# Side-chain changes in a minibinder against an MnmC-like methyltransferase domain

The target is an MnmC-like methyltransferase domain-containing protein from Alphaproteobacteria: MTTPFQSKSEDQTRQDKLTWREGDMPYSEEFGDFYYSQADGRAESRHVFLAGNGLPERFVPASLFTIGELGFGTGLNFLETWEAWDAAAAEGAELVFHTFELNLLEPAAMERALSAWPDLTERTNRLVSAWPTHPEGDVELVFCEGAKTVRLHVHHGLAREVMPDMRFKADAWYLDGFAPSRNPEMWSADLLAIVAEKTVDGGTFATYSAAGWVRRNLQAAGFEVEKRPGHSGKRDMSVGRLIG

The starting design is a 67-residue minibinder: MTDEEIVKAAEVKLKRALREAREQQAYIYKNGATPESMKRLKELRQQARADRKRYYQDIARAWRAAH

The binder initially lays two helices across a surface of mixed character. Its second helix follows a largely nonpolar stretch of the target formed by Leu50, Pro56, Val60, Pro61, Ala84, Ala87 and Ala88. Beside this lie the target's charged Arg42, Arg46, Glu80, Glu83 and Asp119, along with Pro118. The binder's first helix reaches target Tyr35 and its neighbours.

Structures and outcomes alike reflect a computed picture of the interface, not laboratory measurement. Each variant is compared with the working design, the best one up to that point.

## 1. Leu18Gln

Leu18Gln improves predicted binding. On the binder's first helix, leucine only grazes target Arg46, whereas glutamine hydrogen-bonds to target Asp119. An amide plausibly suits these charged surroundings better than a hydrocarbon. The binder also shifts, bringing its Ala21 and Arg22 against target Pro118 and breaking the salt bridge from its Arg45 to target Asp33, so the gain may not be purely local. The change is carried forward.

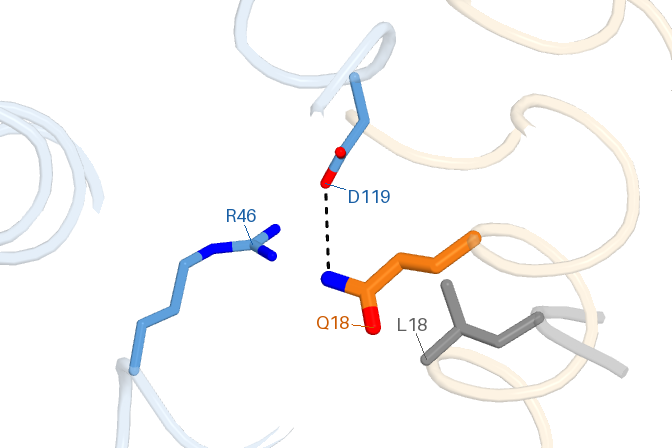
Leu18Gln beside target Arg46 and Asp119, with the old side chain in gray, the new one in orange and target residues in blue. These views use one predicted model apiece and draw its polar contacts as dashes; the text goes by what most predictions agree on, which may be fewer bonds.

## 2. Lys15Glu

With Lys15Glu, predicted binding is improved. The lysine, also on the first helix, has no stable partner, while glutamate forms a salt bridge with target Arg46. Binder Leu14 and Gln18 engage that arginine too, and binder Arg49 trades a salt bridge with target Glu83 for contact with Asp119. Any of these adjustments may contribute, so the benefit cannot be assigned to charge alone. Glu15 joins the working design.

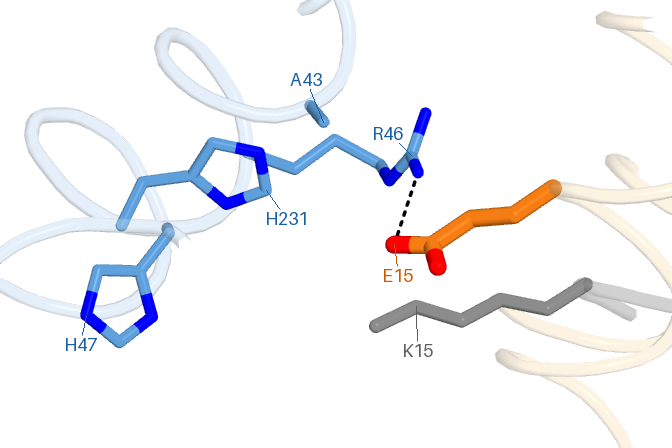
Lys15Glu with target Ala43, Arg46, His47 and His231.

## 3. Tyr56Phe

Tyr56Phe reduces predicted binding. At this second-helix position, either ring rests against target Leu50, Pro56, Glu83, Ala84 and Ala87, but phenylalanine lacks the hydroxyl that hydrogen-bonds to Glu80. Binder Leu14 and Gln18 also lose their contacts with target Arg46. The hydroxyl probably helps by giving the carboxylate a partner at the edge of a nonpolar patch. Tyrosine stays.

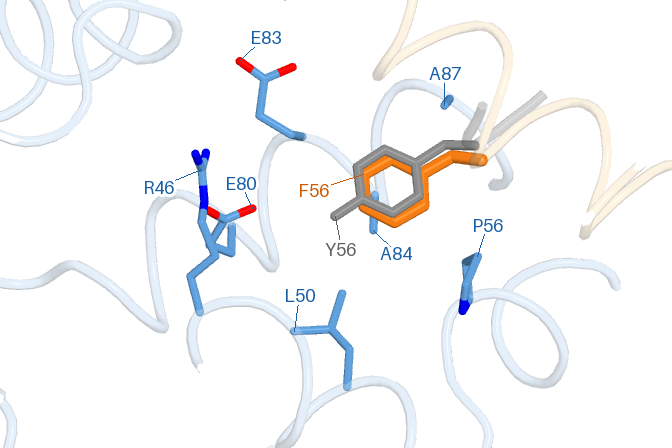
Tyr56Phe among target residues including Leu50, Pro56, Glu80 and Ala84.

## 4. Arg45Val

Predicted binding is greatly improved by Arg45Val. Arginine at this point on the second helix touches target Pro118, while valine lies against both Pro118 and Asp119. A compact, nonpolar side chain may fit against the proline ring more easily than a long, flexible one whose charge has no salt-bridge partner. The modest difference in contacts does not fully explain the size of the gain. Val45 is kept.

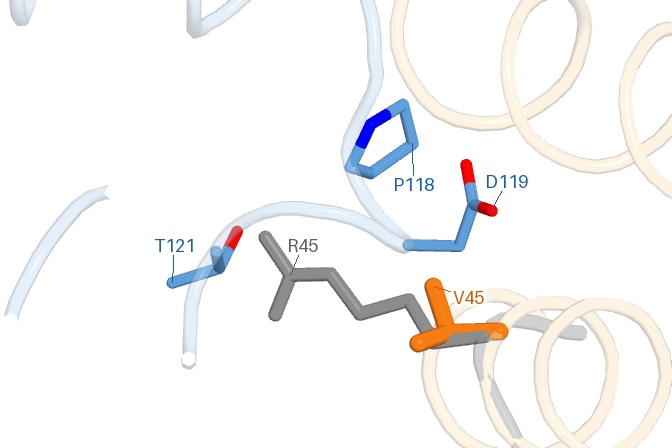
Arg45Val next to target Pro118, Asp119 and Thr121.

## 5. Ile59Val

Ile59Val leaves predicted binding reduced. Both side chains reach from the second helix to target Pro56 and Glu57, so no lost partner accounts for the result. Valine is one carbon smaller and presumably fills the same space less snugly. The working design retains isoleucine.

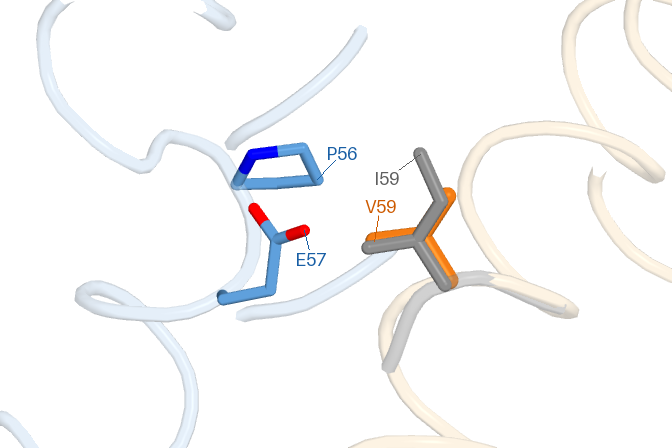
Ile59Val with target Pro56 and Glu57.

## 6. Trp63Tyr

After Trp63Tyr, predicted binding is essentially unchanged. Near the end of the second helix, tyrosine covers target Glu57, Val60 and Pro61 just as tryptophan does. This suggests that a smaller aromatic face is sufficient for the surface. With no clear advantage, the change is not adopted.

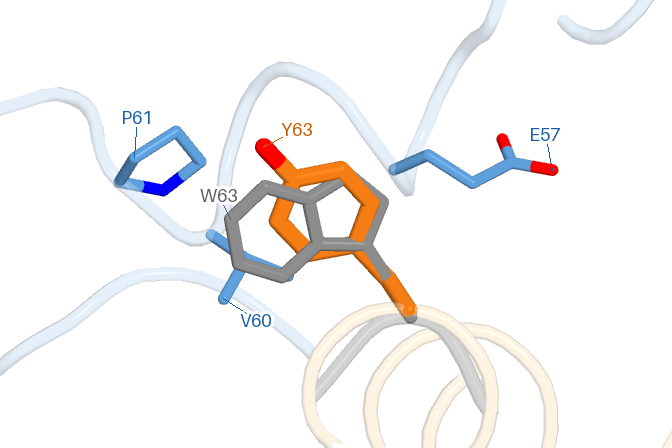
Trp63Tyr alongside target Glu57, Val60 and Pro61.

## 7. Tyr56Ser

Tyr56Ser sharply reduces predicted binding. Tyrosine spans target Arg46, Leu50, Pro56, Glu83, Ala84 and Ala87 and hydrogen-bonds to Glu80; serine reaches only Ala87. Nearby, binder Arg52 switches its salt bridge from target Asp119 to Glu80, and binder Ala60 loses touch with target Ala88. A hydroxyl appears to be of little use here without the ring that positions it and fills the site. The variant is set aside.

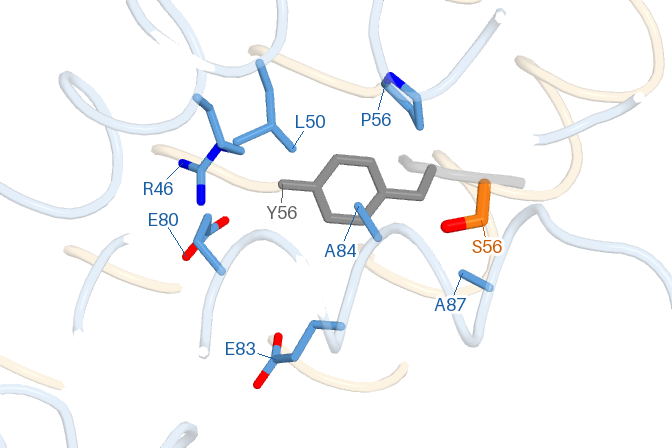
Tyr56Ser with surrounding target residues, including Arg46, Glu80 and Ala87.

## 8. Tyr56Arg

With Tyr56Arg, predicted binding is greatly reduced. The binder can no longer be placed reliably on the target, so there are no trustworthy contacts to compare with those of tyrosine. A likely reading is that a flexible, charged chain cannot replace a flat ring against target Leu50, Pro56 and Ala84, even with glutamates nearby. Tyr56 remains.

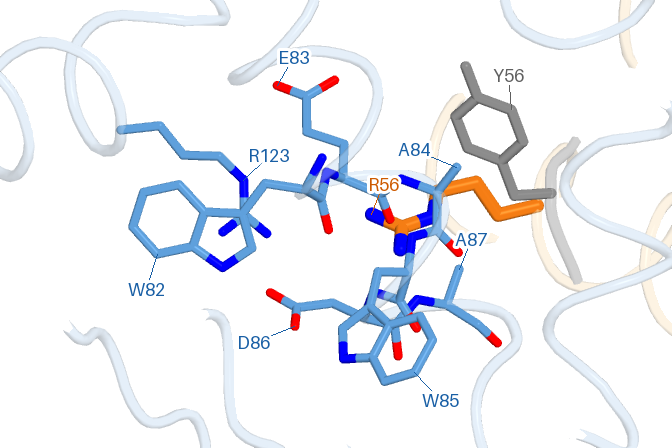
Tyr56Arg, laid onto the earlier design's pose, near target Trp82, Glu83, Ala84 and Ala87.

## 9. Arg64Ile

Arg64Ile makes no appreciable difference to predicted binding. Close to the binder's C-terminus, both residues lean on target Val60. The contact probably needs only some hydrocarbon, which either isoleucine or the stem of arginine can supply. The working design keeps arginine.

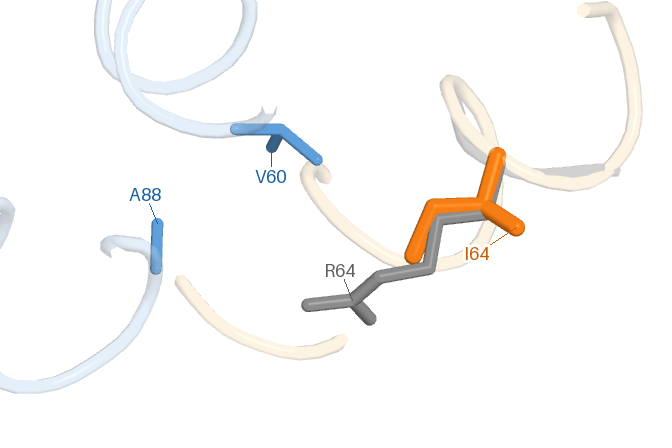
Arg64Ile near target Val60 and Ala88.

## 10. Leu14Tyr

Predicted binding is about the same with Leu14Tyr. Tyrosine preserves this first-helix position's contact with target Arg46 and adds a hydrogen bond to Arg42. However, binder Gln18 loses its hydrogen bonds to target Arg46 and Asp119, and binder Val45 parts from Asp119. The gain and losses may offset each other, and leucine stays.

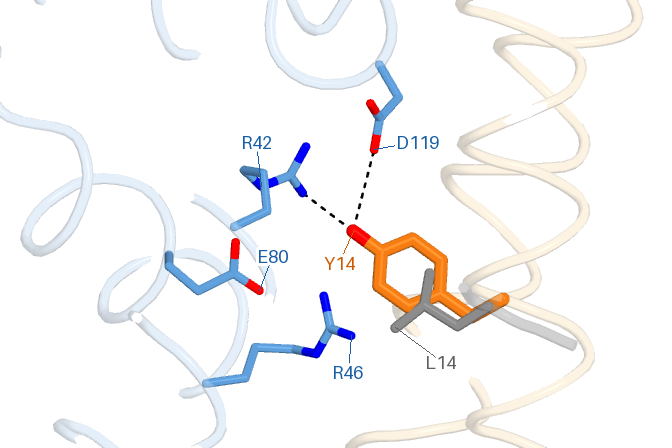
Leu14Tyr with target Arg42, Arg46, Glu80 and Asp119.

## 11. Ala60Phe

Ala60Phe leaves predicted binding effectively unchanged. From the second helix, alanine meets only target Ala88, while phenylalanine also reaches Pro56, Val60 and Ala87. Losses elsewhere include the salt bridge from binder Glu15 to target Arg46 and the contact of binder Tyr56 with target Leu50. The larger ring may gain its extra surface at the expense of fit elsewhere. Alanine is retained.

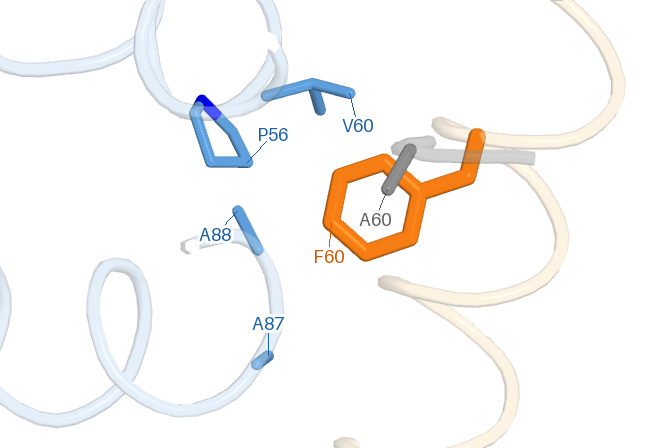
Ala60Phe among target Pro56, Val60, Ala87 and Ala88.

## 12. Arg52Thr

Arg52Thr improves predicted binding. This second-helix arginine forms salt bridges with target Glu83 and Asp119 and a hydrogen bond to the Asp119 backbone, but it also sits near the positive charge of target Arg42. Threonine makes only glancing contact with these residues, and binder Gln18 loses its hydrogen bond to Asp119. Relief from repulsion or crowding may outweigh the lost polar bonds, since salt bridges must also repay the cost of shedding water. Thr52 is carried forward.

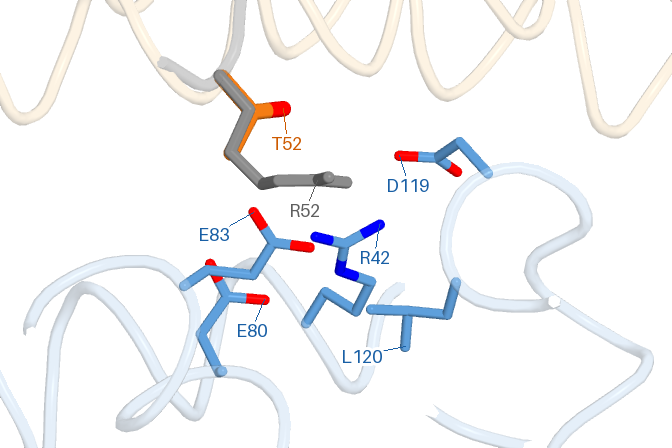
Arg52Thr facing target Arg42, Glu80, Glu83 and Asp119.

## 13. Thr52Pro

Predicted binding is severely reduced by Thr52Pro. Threonine has little direct contact to lose, yet with proline no dependable arrangement of the complex emerges. Proline lacks the backbone amide hydrogen that a helix needs, so it probably distorts the segment between binder Val45 and Tyr56. The working design keeps threonine.

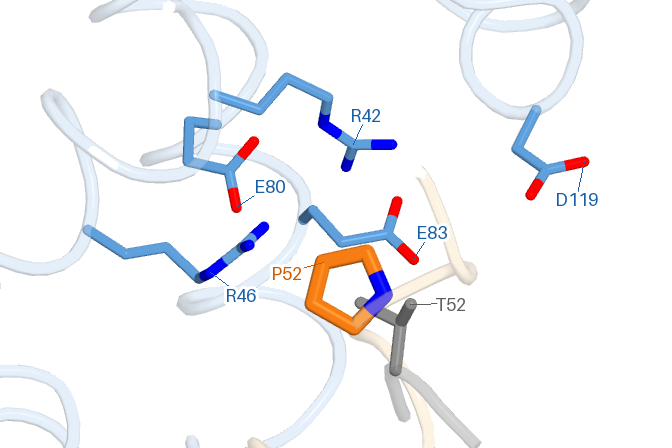
Thr52Pro with target Arg42, Arg46, Glu80, Glu83 and Asp119.

## 14. Trp63Glu

Trp63Glu brings a large reduction in predicted binding. The contacts that tryptophan makes with target Val60 and Pro61 disappear, leaving only Glu57, and the binder moves on the target. Glutamate offers no broad nonpolar face and sets one acidic side chain beside another, both plausible reasons for the loss. Tryptophan stays.

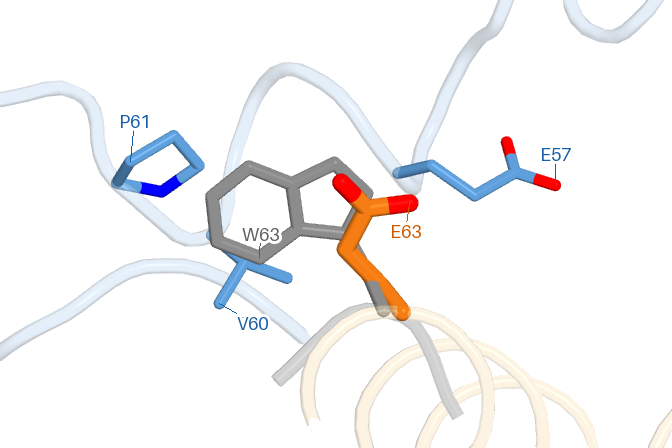
Trp63Glu beside target Glu57, Val60 and Pro61.

## 15. Lys53Met

With Lys53Met, predicted binding holds roughly steady. Lysine on the second helix scarcely reaches target Ala87; methionine settles against it, and binder Tyr56 regains contact with the same alanine. The added nonpolar surface is perhaps too small to matter, and the change is not taken up.

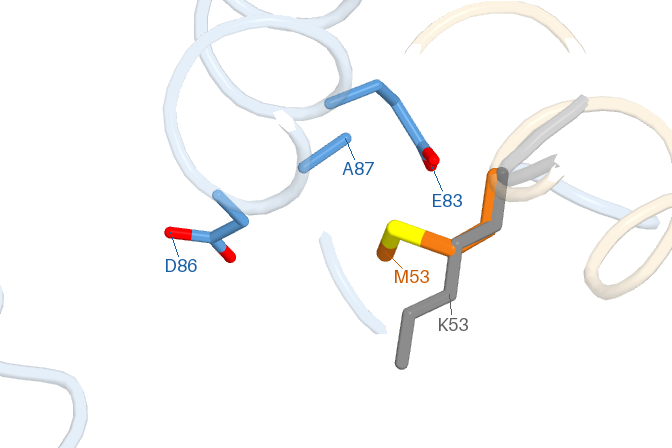
Lys53Met near target Glu83, Asp86 and Ala87.

## 16. Glu15Arg

Glu15Arg leaves predicted binding about the same. A salt bridge with target Arg46 gives way to a close approach of like charges, so the contacts do not explain the outcome. The salt bridge seems dispensable in this working design, which cautions against reading the earlier benefit of Lys15Glu as simple charge attraction. Glutamate is retained.

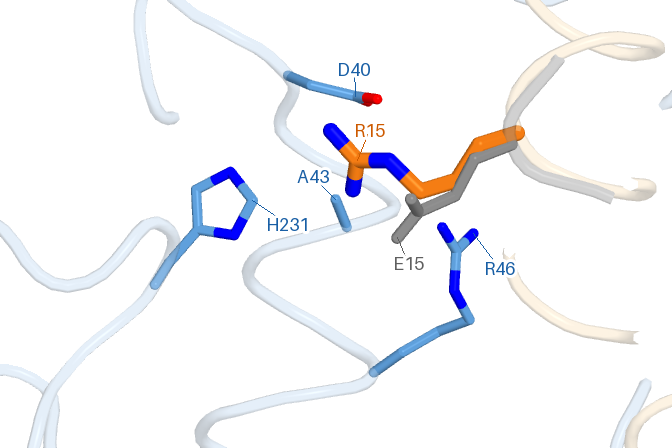
Glu15Arg with target Asp40, Ala43, Arg46 and His231.

## The final design and what the target favors

The best design overall carries Lys15Glu + Leu18Gln + Arg45Val + Arg52Thr. Its predicted binding is greatly improved over the start, and its interface is modelled with confidence.

Final sequence: MTDEEIVKAAEVKLERAQREAREQQAYIYKNGATPESMKRLKELVQQARADTKRYYQDIARAWRAAH

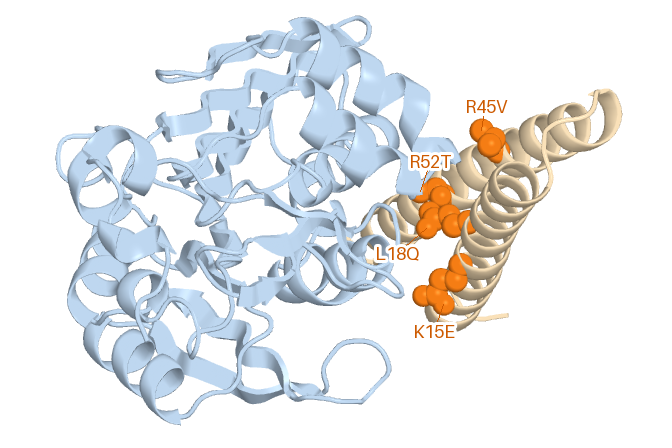
The whole final complex, with the target in pale blue, the binder in pale orange and the side chains that differ from the start as orange spheres.

The predictions favor a binder anchored by positions 56, 59 and 63 of its second helix. Position 56 does best with tyrosine, whose ring meets target Leu50, Pro56 and Ala84 while its hydroxyl reaches Glu80. Position 59 prefers isoleucine to the smaller valine, and position 63 calls for an aromatic ring, tryptophan or tyrosine, over target Val60 and Pro61.

Toward target Pro118, Asp119 and Arg42, compact, uncharged side chains are favored over arginine: valine at binder position 45, which gives the largest predicted gain, and threonine at 52. On the first helix, polar glutamine is preferred to leucine at 18, where it ends up hydrogen-bonded to target Arg46. Glutamate outperforms lysine at 15, although a negative charge there does not appear essential.

Larger or more nonpolar side chains at binder positions 14, 53, 60 and 64 bring no predicted benefit in the forms tried. The predictions argue against removing the hydroxyl or ring at 56, shortening the side chain at 59, placing glutamate at 63, and interrupting the second helix with proline at 52.